Scientist: The target is the S-adenosylmethionine decarboxylase proenzyme from an unclassified Aquimarina, possibly just one domain of it, and the binder is an antibody Fv.

Target sequence: MPHLGLHCTWDVYTNDTQKLSYVPYIREVLHKVVDELGLSKVQEAFKQFDPIGVTGFILLEESHISIHTWPEHSYAAIDVFSCKDFDVTLVKNMLADLLHSDTIEIHELKRGNISQSGASNAS

Starting Fv: VH: EVQLVESGGGLVQPGGSLRLSCAASGFTDDLNDVHWVRQAPGKGLEWLGEIQYLLGSEDYADSVKGRFTISADTSKNTAYLQMNSLRAEDTAVYYCARSSYEDYYYGFAYWGQGTLVTVSS VL: DIQMTQSPSSLSASVGDRVTITCRASQDIFNSLAWYQQKPGKAPKLLIYSASKRESGVPSRFSGSGSGTDFTLTISSLQPEDFATYYCQQSLGPKWTFGQGTKVEIK

Co-folded model of the target and the binder:
């Protein structure tokens, strides 16, 4: 079915909590994902929590990627929304490698179903 | 031609207050991060705090937390350092500085000229 | 807080000398380290970021190396304009701590 976008979440669990703790590495991880998906950055912002933990996003042309980390809970939440389909399994494998994770829960949502409405020709 | 300019320094008595300004010009993007750094006479550099207004966040050094507040007015491309309950040891030259995230860059590439604050009876 | 310790506190050198300044972090900061030069009465100037990357316009005689906890700034052939105080700074955060400085003086 035609959809306007794909939204995917990865719930990443890892015992390597140092990799979740600081902006420089988390920023590097998101940039690698963006580059591998062939997406173009518009803007970004990241916050370093005291003493550890990161919230951040990269605004992309017609999409975004975001991350929130809780190193104290061995967990990171990663979201991608894009107007184009993207390789969800590739992203999973990258996150597993970069964050040293054996446990990643994935949820996918197709957004904006327009095939039934025929929005341009609902006569 | 990018420029940061501090102002508002001067002589103030212990227990007093003072507000410093950091005006930014010539940057192609809006002011996002501003850091305040001070240097007491004959001493080294001391980081005081940061504001990132795109995220609405602030961080402070323990030495000034609760006494100093960083804020920004994006319509004027200006950041502020509100200093309260000033002490003699707060006597220093105060700098504002800016970093950049372009190409994973983390350092203060831009500095103002500094403004002197003297806390004395 | 991450402590940054520079060594030496001061040194005397002649024009043409190779100068080495070290900086140690109290914990792993990866490559999140910057070096600054400050001349009297002036604001600091960024020389090196990300441990080893030279800022635009900085002469090639300045180089940075190291990762983790131990870092080095090297001036390969000291020039008259290099007599200044040098600071390292960790940029891992959330507090951006400076080292205490190293004064380089003419011998």
């Amino acid at each position: 079915m035609p959809h306007l976008g794909l939204h995917c979440t990865w719930d990443v669990y890892t015992n390597d909590t140092q990799k979740l703790s600081y902006v420089p590495y988390i920023r590097e991880v998101l940039h690698k994902v963006v580059d591998e998906l062939g997406l173009s950055k518009v803007q970004e912002a990241f916050k370093q929590f005291d003493p550890i933990g990161v919230t951040g996003f990269i605004l992309l042309e017609e999409s975004h990627i975001s991350i929130h980390t809780w190193p104290e809970h061995s967990y990171a939440a990663i979201d991608v929304f894009s107007c184009k389909d993207f390789d969800v399994t590739l992203v999973k494998n990258m996150l597993a490698d970069l964050l040293h994770s054996d446990t990643i829960e994935i949820h996918e949502l197709k957004r904006g179903n327009i095939s039934q409405s025929g929005a341009s020709n609902a006569s | 031609e990018v420029q940061l300019v501090e102002s508002g320094g001067g002589l103030v008595q212990p227990g007093g207050s003072l507000r410093l300004s950091c005006a930014a010009s010539g940057f192609t993007d809006d002011l996002n991060d501003v850091h305040w750094v001070r240097q007491a006479p004959g001493k080294g550099l001391e980081w005081l705090g940061e504001i990132q207004y795109l995220l609405g966040s602030e961080d402070y050094a323990d030495s000034v937390k609760g006494r100093f507040t960083i804020s920004a007015d994006t319509s004027k491309n200006t950041a502020y350092l509100q200093m309260n309950s000033l002490r003699a040891e707060d006597t220093a030259v105060y700098y504002c500085a800016r970093s950049s995230y372009e190409d994973y860059y983390y350092g203060f590439a831009y500095w103002g000229q500094g403004t002197l604050v003297t806390v004395s009876s | 807080d991450i402590q940054m310790t520079q060594s030496p506190s001061s040194l005397s050198a002649s024009v043409g000398d190779r100068v080495t300044i070290t900086c140690r972090a109290s914990q792993d900061i990866f490559n999140s380290l910057a070096w600054y030069q400050q001349k009297p009465g002036k604001a600091p100037k960024l020389l090196i970021y990300s441990a080893s990357k030279r800022e635009s316009g900085v002469p090639s005689r300045f180089s940075g190396s190291g990762s983790g906890t131990d870092f080095t700034l090297t001036i390969s052939s000291l020039q008259p304009e290099d007599f200044a105080t040098y600071y390292c700074q960790q940029s891992l955060g959330p507090k951006w701590t400076f080292g205490q400085g190293t004064k380089v003086e003419i011998k």

Where is the site?

Colleague: It spans the target's helical residues Q18, V23, P24 and R27, strand residues Q43 to F49 and F57, and loop residues Y22 and D50. Numbering is sequential along each chain, and antibody residues are marked VH or VL. Every structure and every gain, loss or tie in stability here is computed, not measured.

Scientist: With the starting Fv as the baseline, what does VH L55→Q do?

Colleague: Predicted stability is essentially unchanged. This CDR-H2 leucine lies against the target's A45, F46 and K47. Glutamine gives up K47 but hydrogen bonds to the F46 backbone, perhaps an even trade. The baseline keeps leucine.

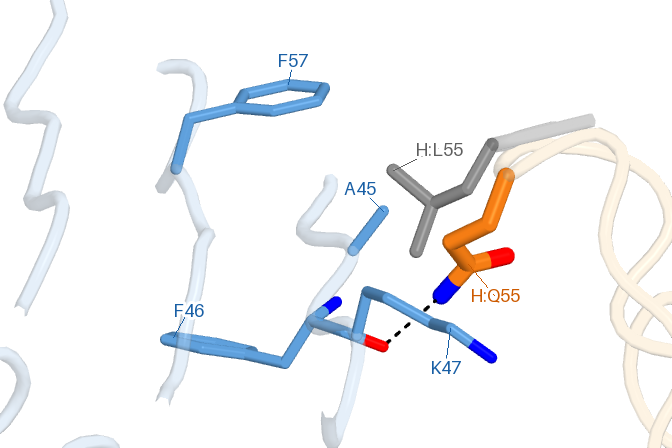
VH L55→Q near the target's A45, F46, K47 and F57, with the old side chain gray, the new one orange and target residues blue. Only one of the repeated predictions is pictured each time, with dashes for its possible hydrogen bonds; the text counts only contacts that most of the models share.

Scientist: And VL D28→E, in CDR-L1?

Colleague: It is predicted to be neutral. Either acidic side chain only grazes the target's Q18. VH Y101 gains a contact with the target's K41, to no evident benefit, and the mutation is not kept.

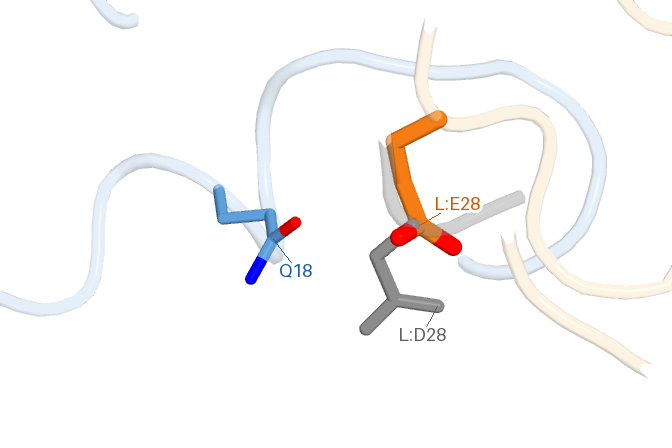
VL D28→E beside the target's Q18.

Scientist: What about VH S57→R/VL D28→E?

Colleague: That mutant is predicted to destabilize the complex greatly. VH S57, in CDR-H2, touches and hydrogen bonds to the target's K47, while the mutant has no reliable pose to inspect. Since VL D28→E is neutral alone, arginine is the likely cause, plausibly by placing a bulky positive group beside a lysine.

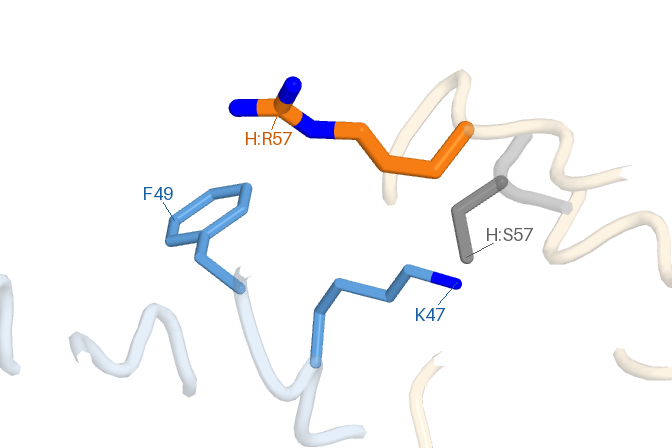
VH S57→R with the target's K47 and F49.

Scientist: How does VH D103→T fare, in CDR-H3?

Colleague: It is predicted to stabilize the complex and becomes the baseline. Aspartate only brushes the target's R27, and threonine has no consistent contact, so the contacts don't explain the gain. Losing a charge or adding a branched side chain may change how the loop settles.

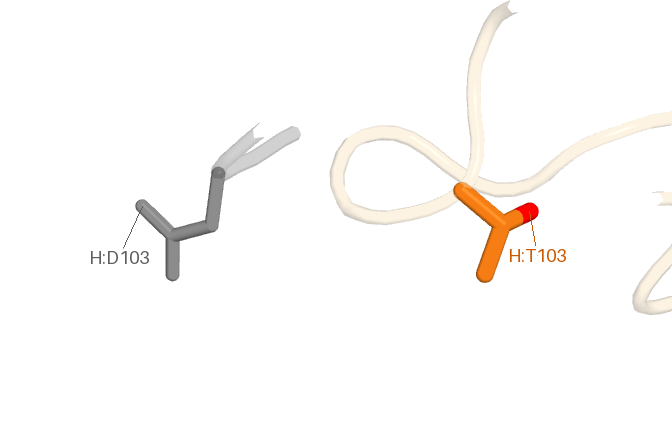
VH D103→T, with the old binder laid onto the new pose and no target residue close enough to draw.

Scientist: What happens with VH S57→V/VH Y105→W/VL P94→W?

Colleague: Strong destabilization is predicted. In the baseline, VH Y105 of CDR-H3 rests on the target's V23, F46 and Q48 and hydrogen bonds to the backbone of F46 and Q48. Tryptophan, lacking the hydroxyl, loses those bonds and the F46 contact. VH V57 still meets K47, and VL W94 in CDR-L3 still meets Q48 and D50. The added bulk may fit poorly, but no single mutation can be blamed.

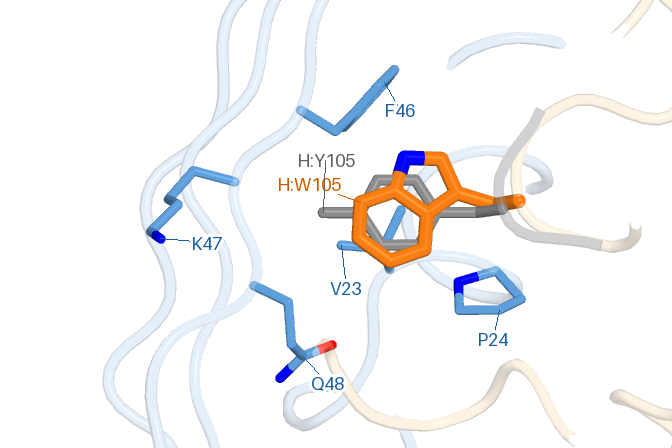
VH Y105→W among the target's V23, P24, F46, K47 and Q48.

Scientist: And VH L55→I/VH S57→D/VL F30→G?

Colleague: Together they are predicted to destabilize the complex. VH L55 now covers the target's A45, F46, K47 and F57, whereas isoleucine reaches only K47 and F57. Glycine removes the CDR-L1 ring that lies against the target's Q18 and Y22. VH D57 forms a salt bridge with K47, but the lost packing seems to outweigh any benefit.

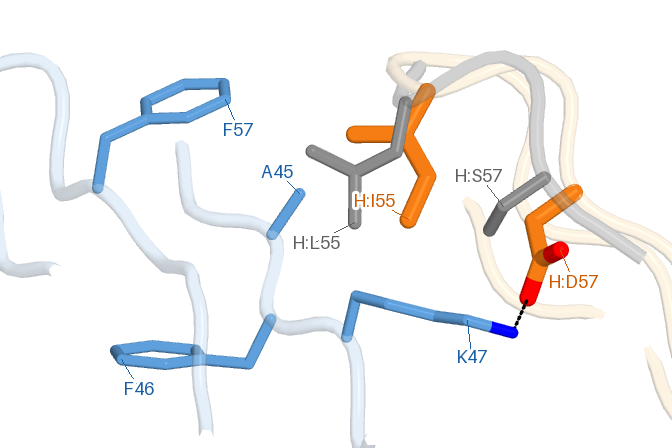
VH L55→I/VH S57→D near the target's A45, F46, K47 and F57.

Scientist: What of VH Y104→E/VL L92→I?

Colleague: The prediction is a less stable complex. VH Y104 in CDR-H3 contacts the target's R27 and F46, hydrogen bonding to R27 through its own backbone and also to the backbone of F46. Glutamate loses all this and sits near the target's E44, where like charges probably repel. VL position 92, in CDR-L3, touches Y22 either way. New contacts from VH Y101 to K41 and VH Y105 to R27 don't appear to compensate.

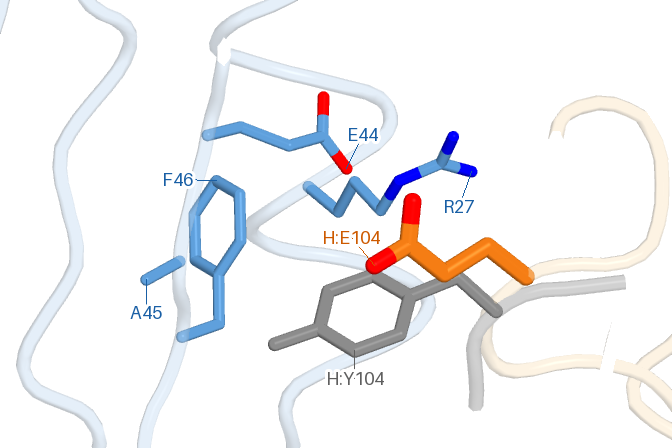
VH Y104→E with the target's R27, E44, A45 and F46.

Scientist: How about VH Y104→P/VH Y105→I/VL P94→V?

Colleague: Stability is predicted to stay about level, so the baseline stands. VH P104 retains only contact with the target's R27. VH I105 leaves F46 and Q48 for V23, P24 and R27 on the helix, while VL V94 adds F49 to Q48 and D50. The new packing may offset the lost hydrogen bonds.

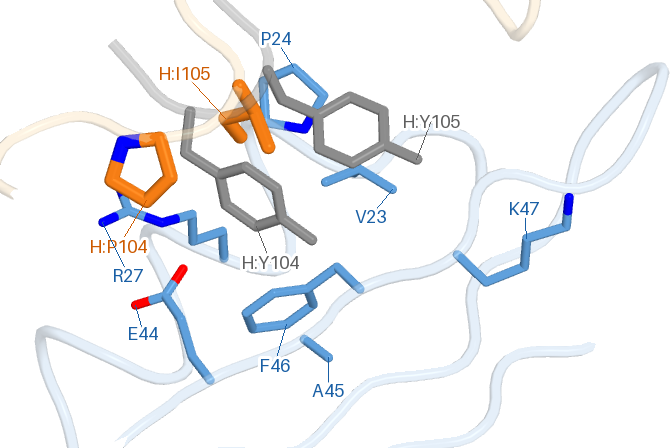
VH Y104→P/VH Y105→I with the target's V23, P24, R27 and E44 to K47.

Scientist: What does VL D28→A do?

Colleague: No appreciable change in stability is predicted, and it is not adopted. Alanine loses the faint touch on the target's Q18. With glutamate also neutral, this position seems to contribute little.

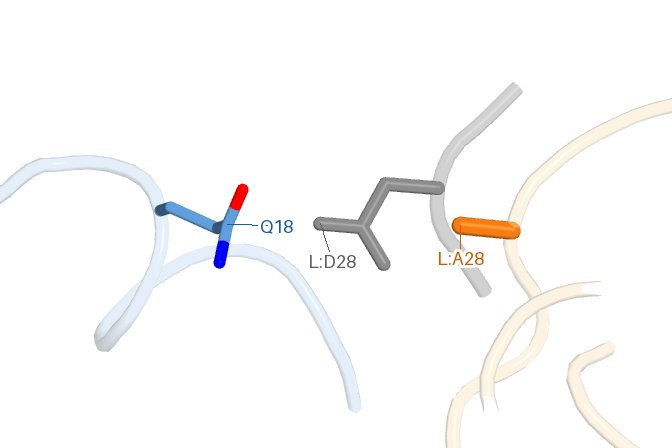
VL D28→A beside the target's Q18.

Scientist: And VH D29→Y/VH Y105→I?

Colleague: This pair is predicted to stabilize the complex, making it the new baseline. Isoleucine again trades tyrosine's hydrogen bonds to the target strand for packing against V23, P24 and R27. An aliphatic side chain plausibly suits valine, proline and arginine's hydrocarbon stem. VH position 29, in CDR-H1, has no lasting contact before or after, but could act indirectly, so the credit belongs to the pair.

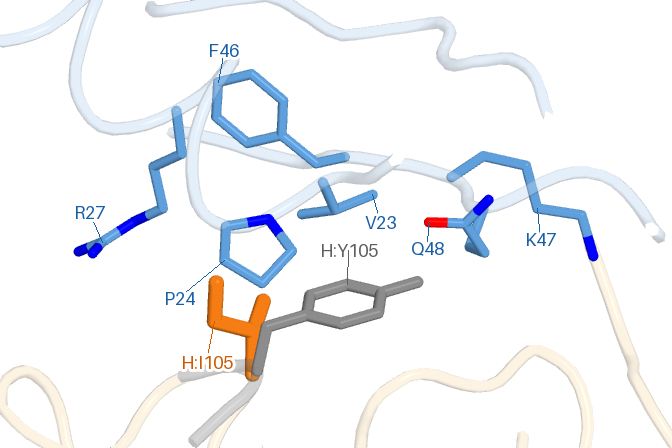
VH Y105→I with the target's V23, P24, R27 and F46 to Q48.

Scientist: What comes of VH L54→S/VH S57→N/VL L92→A?

Colleague: It is predicted to destabilize the complex. In CDR-H2, VH S54 loses leucine's contact with the target's Q43, and VH N57 only skims K47 and Q48. VL A92 still meets Y22 and P24, but the pose shifts. VH Q52 loses its hydrogen bond to the F46 backbone, VH L55 leaves A45 and F46, and VH D59 approaches the like-charged D50. New hydrogen bonds from VH L55 to K47 and VH Y106 to R27 apparently cannot make up for that.

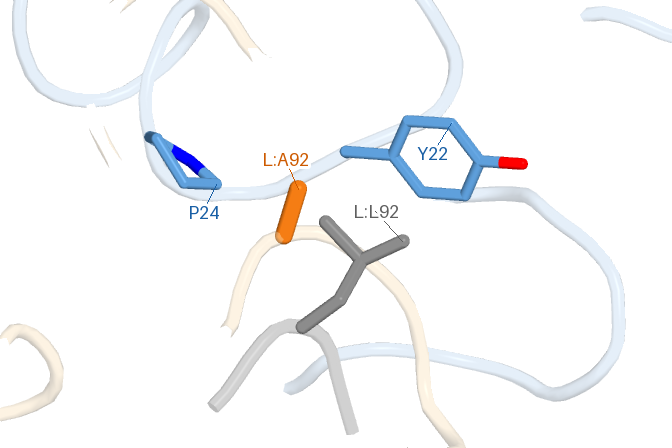
VL L92→A beside the target's Y22 and P24.

Scientist: And VH S57→N/VH Y104→L?

Colleague: A large loss of stability is predicted. VH Y104 here contacts the target's R27 and E44 and hydrogen bonds to the F46 backbone. Leucine, with no polar tip, keeps only E44. Asparagine also loosens the contact with K47, so either mutation may contribute.

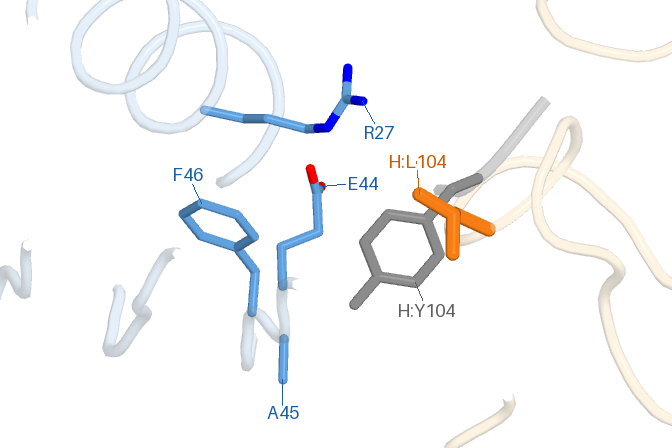
VH Y104→L with the target's R27, E44, A45 and F46.

Scientist: What about VH Y101→S/VH E102→D/VH F108→L, all in CDR-H3?

Colleague: The complex is predicted to be stabilized, and all three enter the baseline. VH Y101 only grazes the target's R27, K41 and E44, and serine grazes just R27. VH positions 102 and 108 make no persistent contact in either form. The contacts offer no explanation, though smaller side chains might let the loop sit more comfortably.

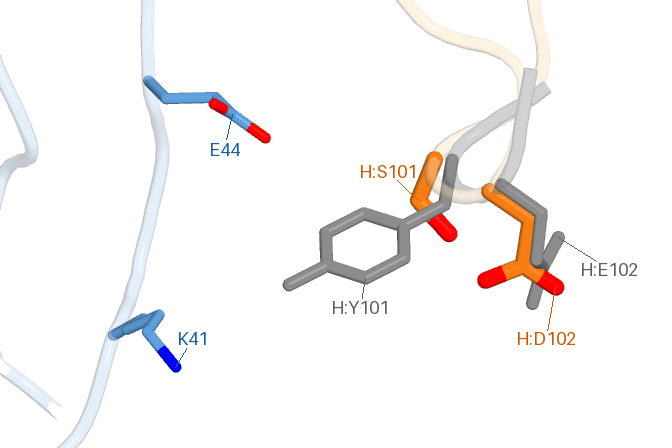
VH Y101→S/VH E102→D with the target's K41 and E44.

Scientist: How does VH S57→D/VH I105→P/VL P94→I fare?

Colleague: It is predicted to destabilize the complex markedly. The mutated positions keep their partners, VH D57 adds a salt bridge to the target's K47, and CDR-H3 gains hydrogen bonds to R27 and P24. However, VH L55 loses F46 and F57, and VH Y104 loses A45. Moving prolines into and out of loops may reshape them at the expense of strand packing.

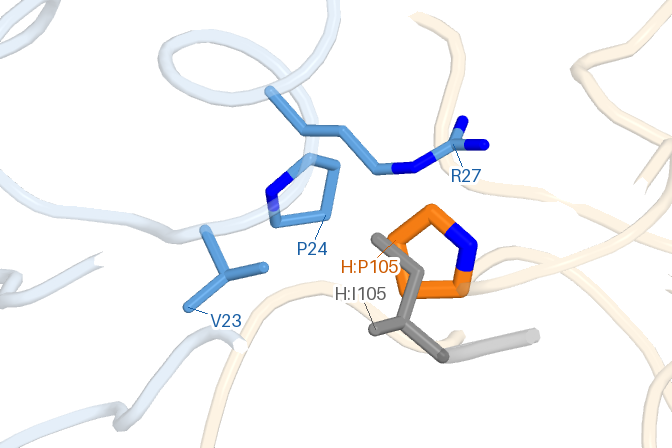
VH I105→P against the target's V23, P24 and R27.

Scientist: And VH L55→Y/VL L92→W/VL P94→N?

Colleague: Here the complex is predicted to be far less stable. VH Y55 loses the target's F57, and VL N94 loses D50. VL W92 keeps Y22 and P24, but VL F30 moves from Q18 and Y22 to Y25 and E28, and VH S101 gains a hydrogen bond to K41. The larger rings may push neighbouring loops out of place.

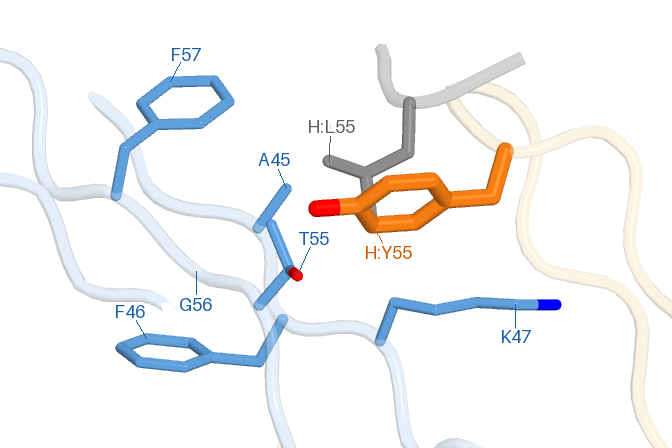
VH L55→Y with the target's A45 to K47 and T55 to F57.

Scientist: What does VH Y104→F/VL F30→V do?

Colleague: Severe destabilization is predicted. VH Y104 now lies against the target's E44 and A45. Phenylalanine meets R27, E44 and F46 instead and, without a hydroxyl, loses the hydrogen bond to the F46 backbone. Valine no longer holds Q18 and Y22, and VH I105 slips off P24 and R27. Either mutation could be responsible.

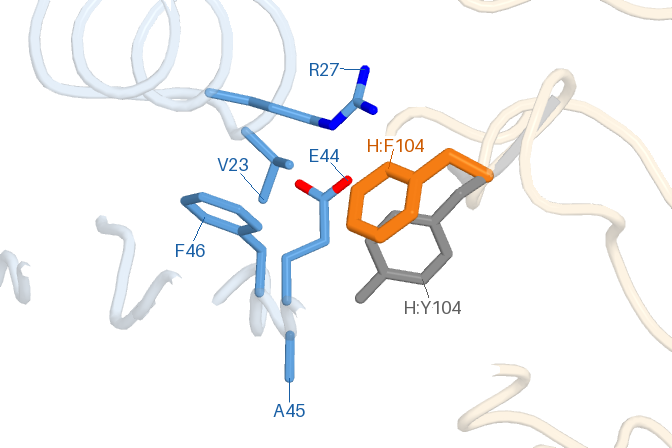
VH Y104→F with the target's V23, R27, E44, A45 and F46.

Scientist: Which design is best overall?

Colleague: The baseline carrying VH D29→Y/Y101→S/E102→D/D103→T/Y105→I/F108→L, with VL unchanged. It is predicted to form a far more stable complex than the starting Fv, with a confidently modelled interface.

Final Fv: VH: EVQLVESGGGLVQPGGSLRLSCAASGFTYDLNDVHWVRQAPGKGLEWLGEIQYLLGSEDYADSVKGRFTISADTSKNTAYLQMNSLRAEDTAVYYCARSSSDTYIYGLAYWGQGTLVTVSS VL: DIQMTQSPSSLSASVGDRVTITCRASQDIFNSLAWYQQKPGKAPKLLIYSASKRESGVPSRFSGSGSGTDFTLTISSLQPEDFATYYCQQSLGPKWTFGQGTKVEIK

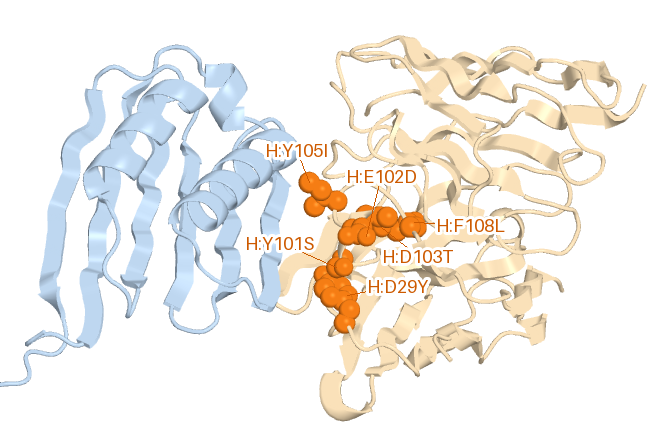
The whole final complex, with the target pale blue, the binder pale orange and side chains that differ from the start as orange spheres.

Scientist: So what does this target want from a binder?

Colleague: Along its strand, the predictions favor leucines at VH 54 and 55 covering Q43 to K47 and F57, with VH Q52 and VH Y104 hydrogen bonding to the F46 backbone. Beside K47 they favor a small serine at VH 57, with VH D59 supplying the salt bridge. On the helix they favor aliphatic VH I105 against V23, P24 and R27, supported by VH Y106. VL F30 and VL L92 cover Q18, Y22 and P24 between them, and compact VL P94 meets Q48 and D50. Smaller or uncharged residues at VH 101 to 103 accompany predicted gains despite little contact.

The predictions argue against positive charge beside K47, negative charge beside E44, larger rings at VH 55 or 105 or in CDR-L3, and shrinking VL F30. Most of that evidence comes from combined mutations, so it is tentative, but extra polar contacts repeatedly fail to rescue a mutant that gives up packing on the strand.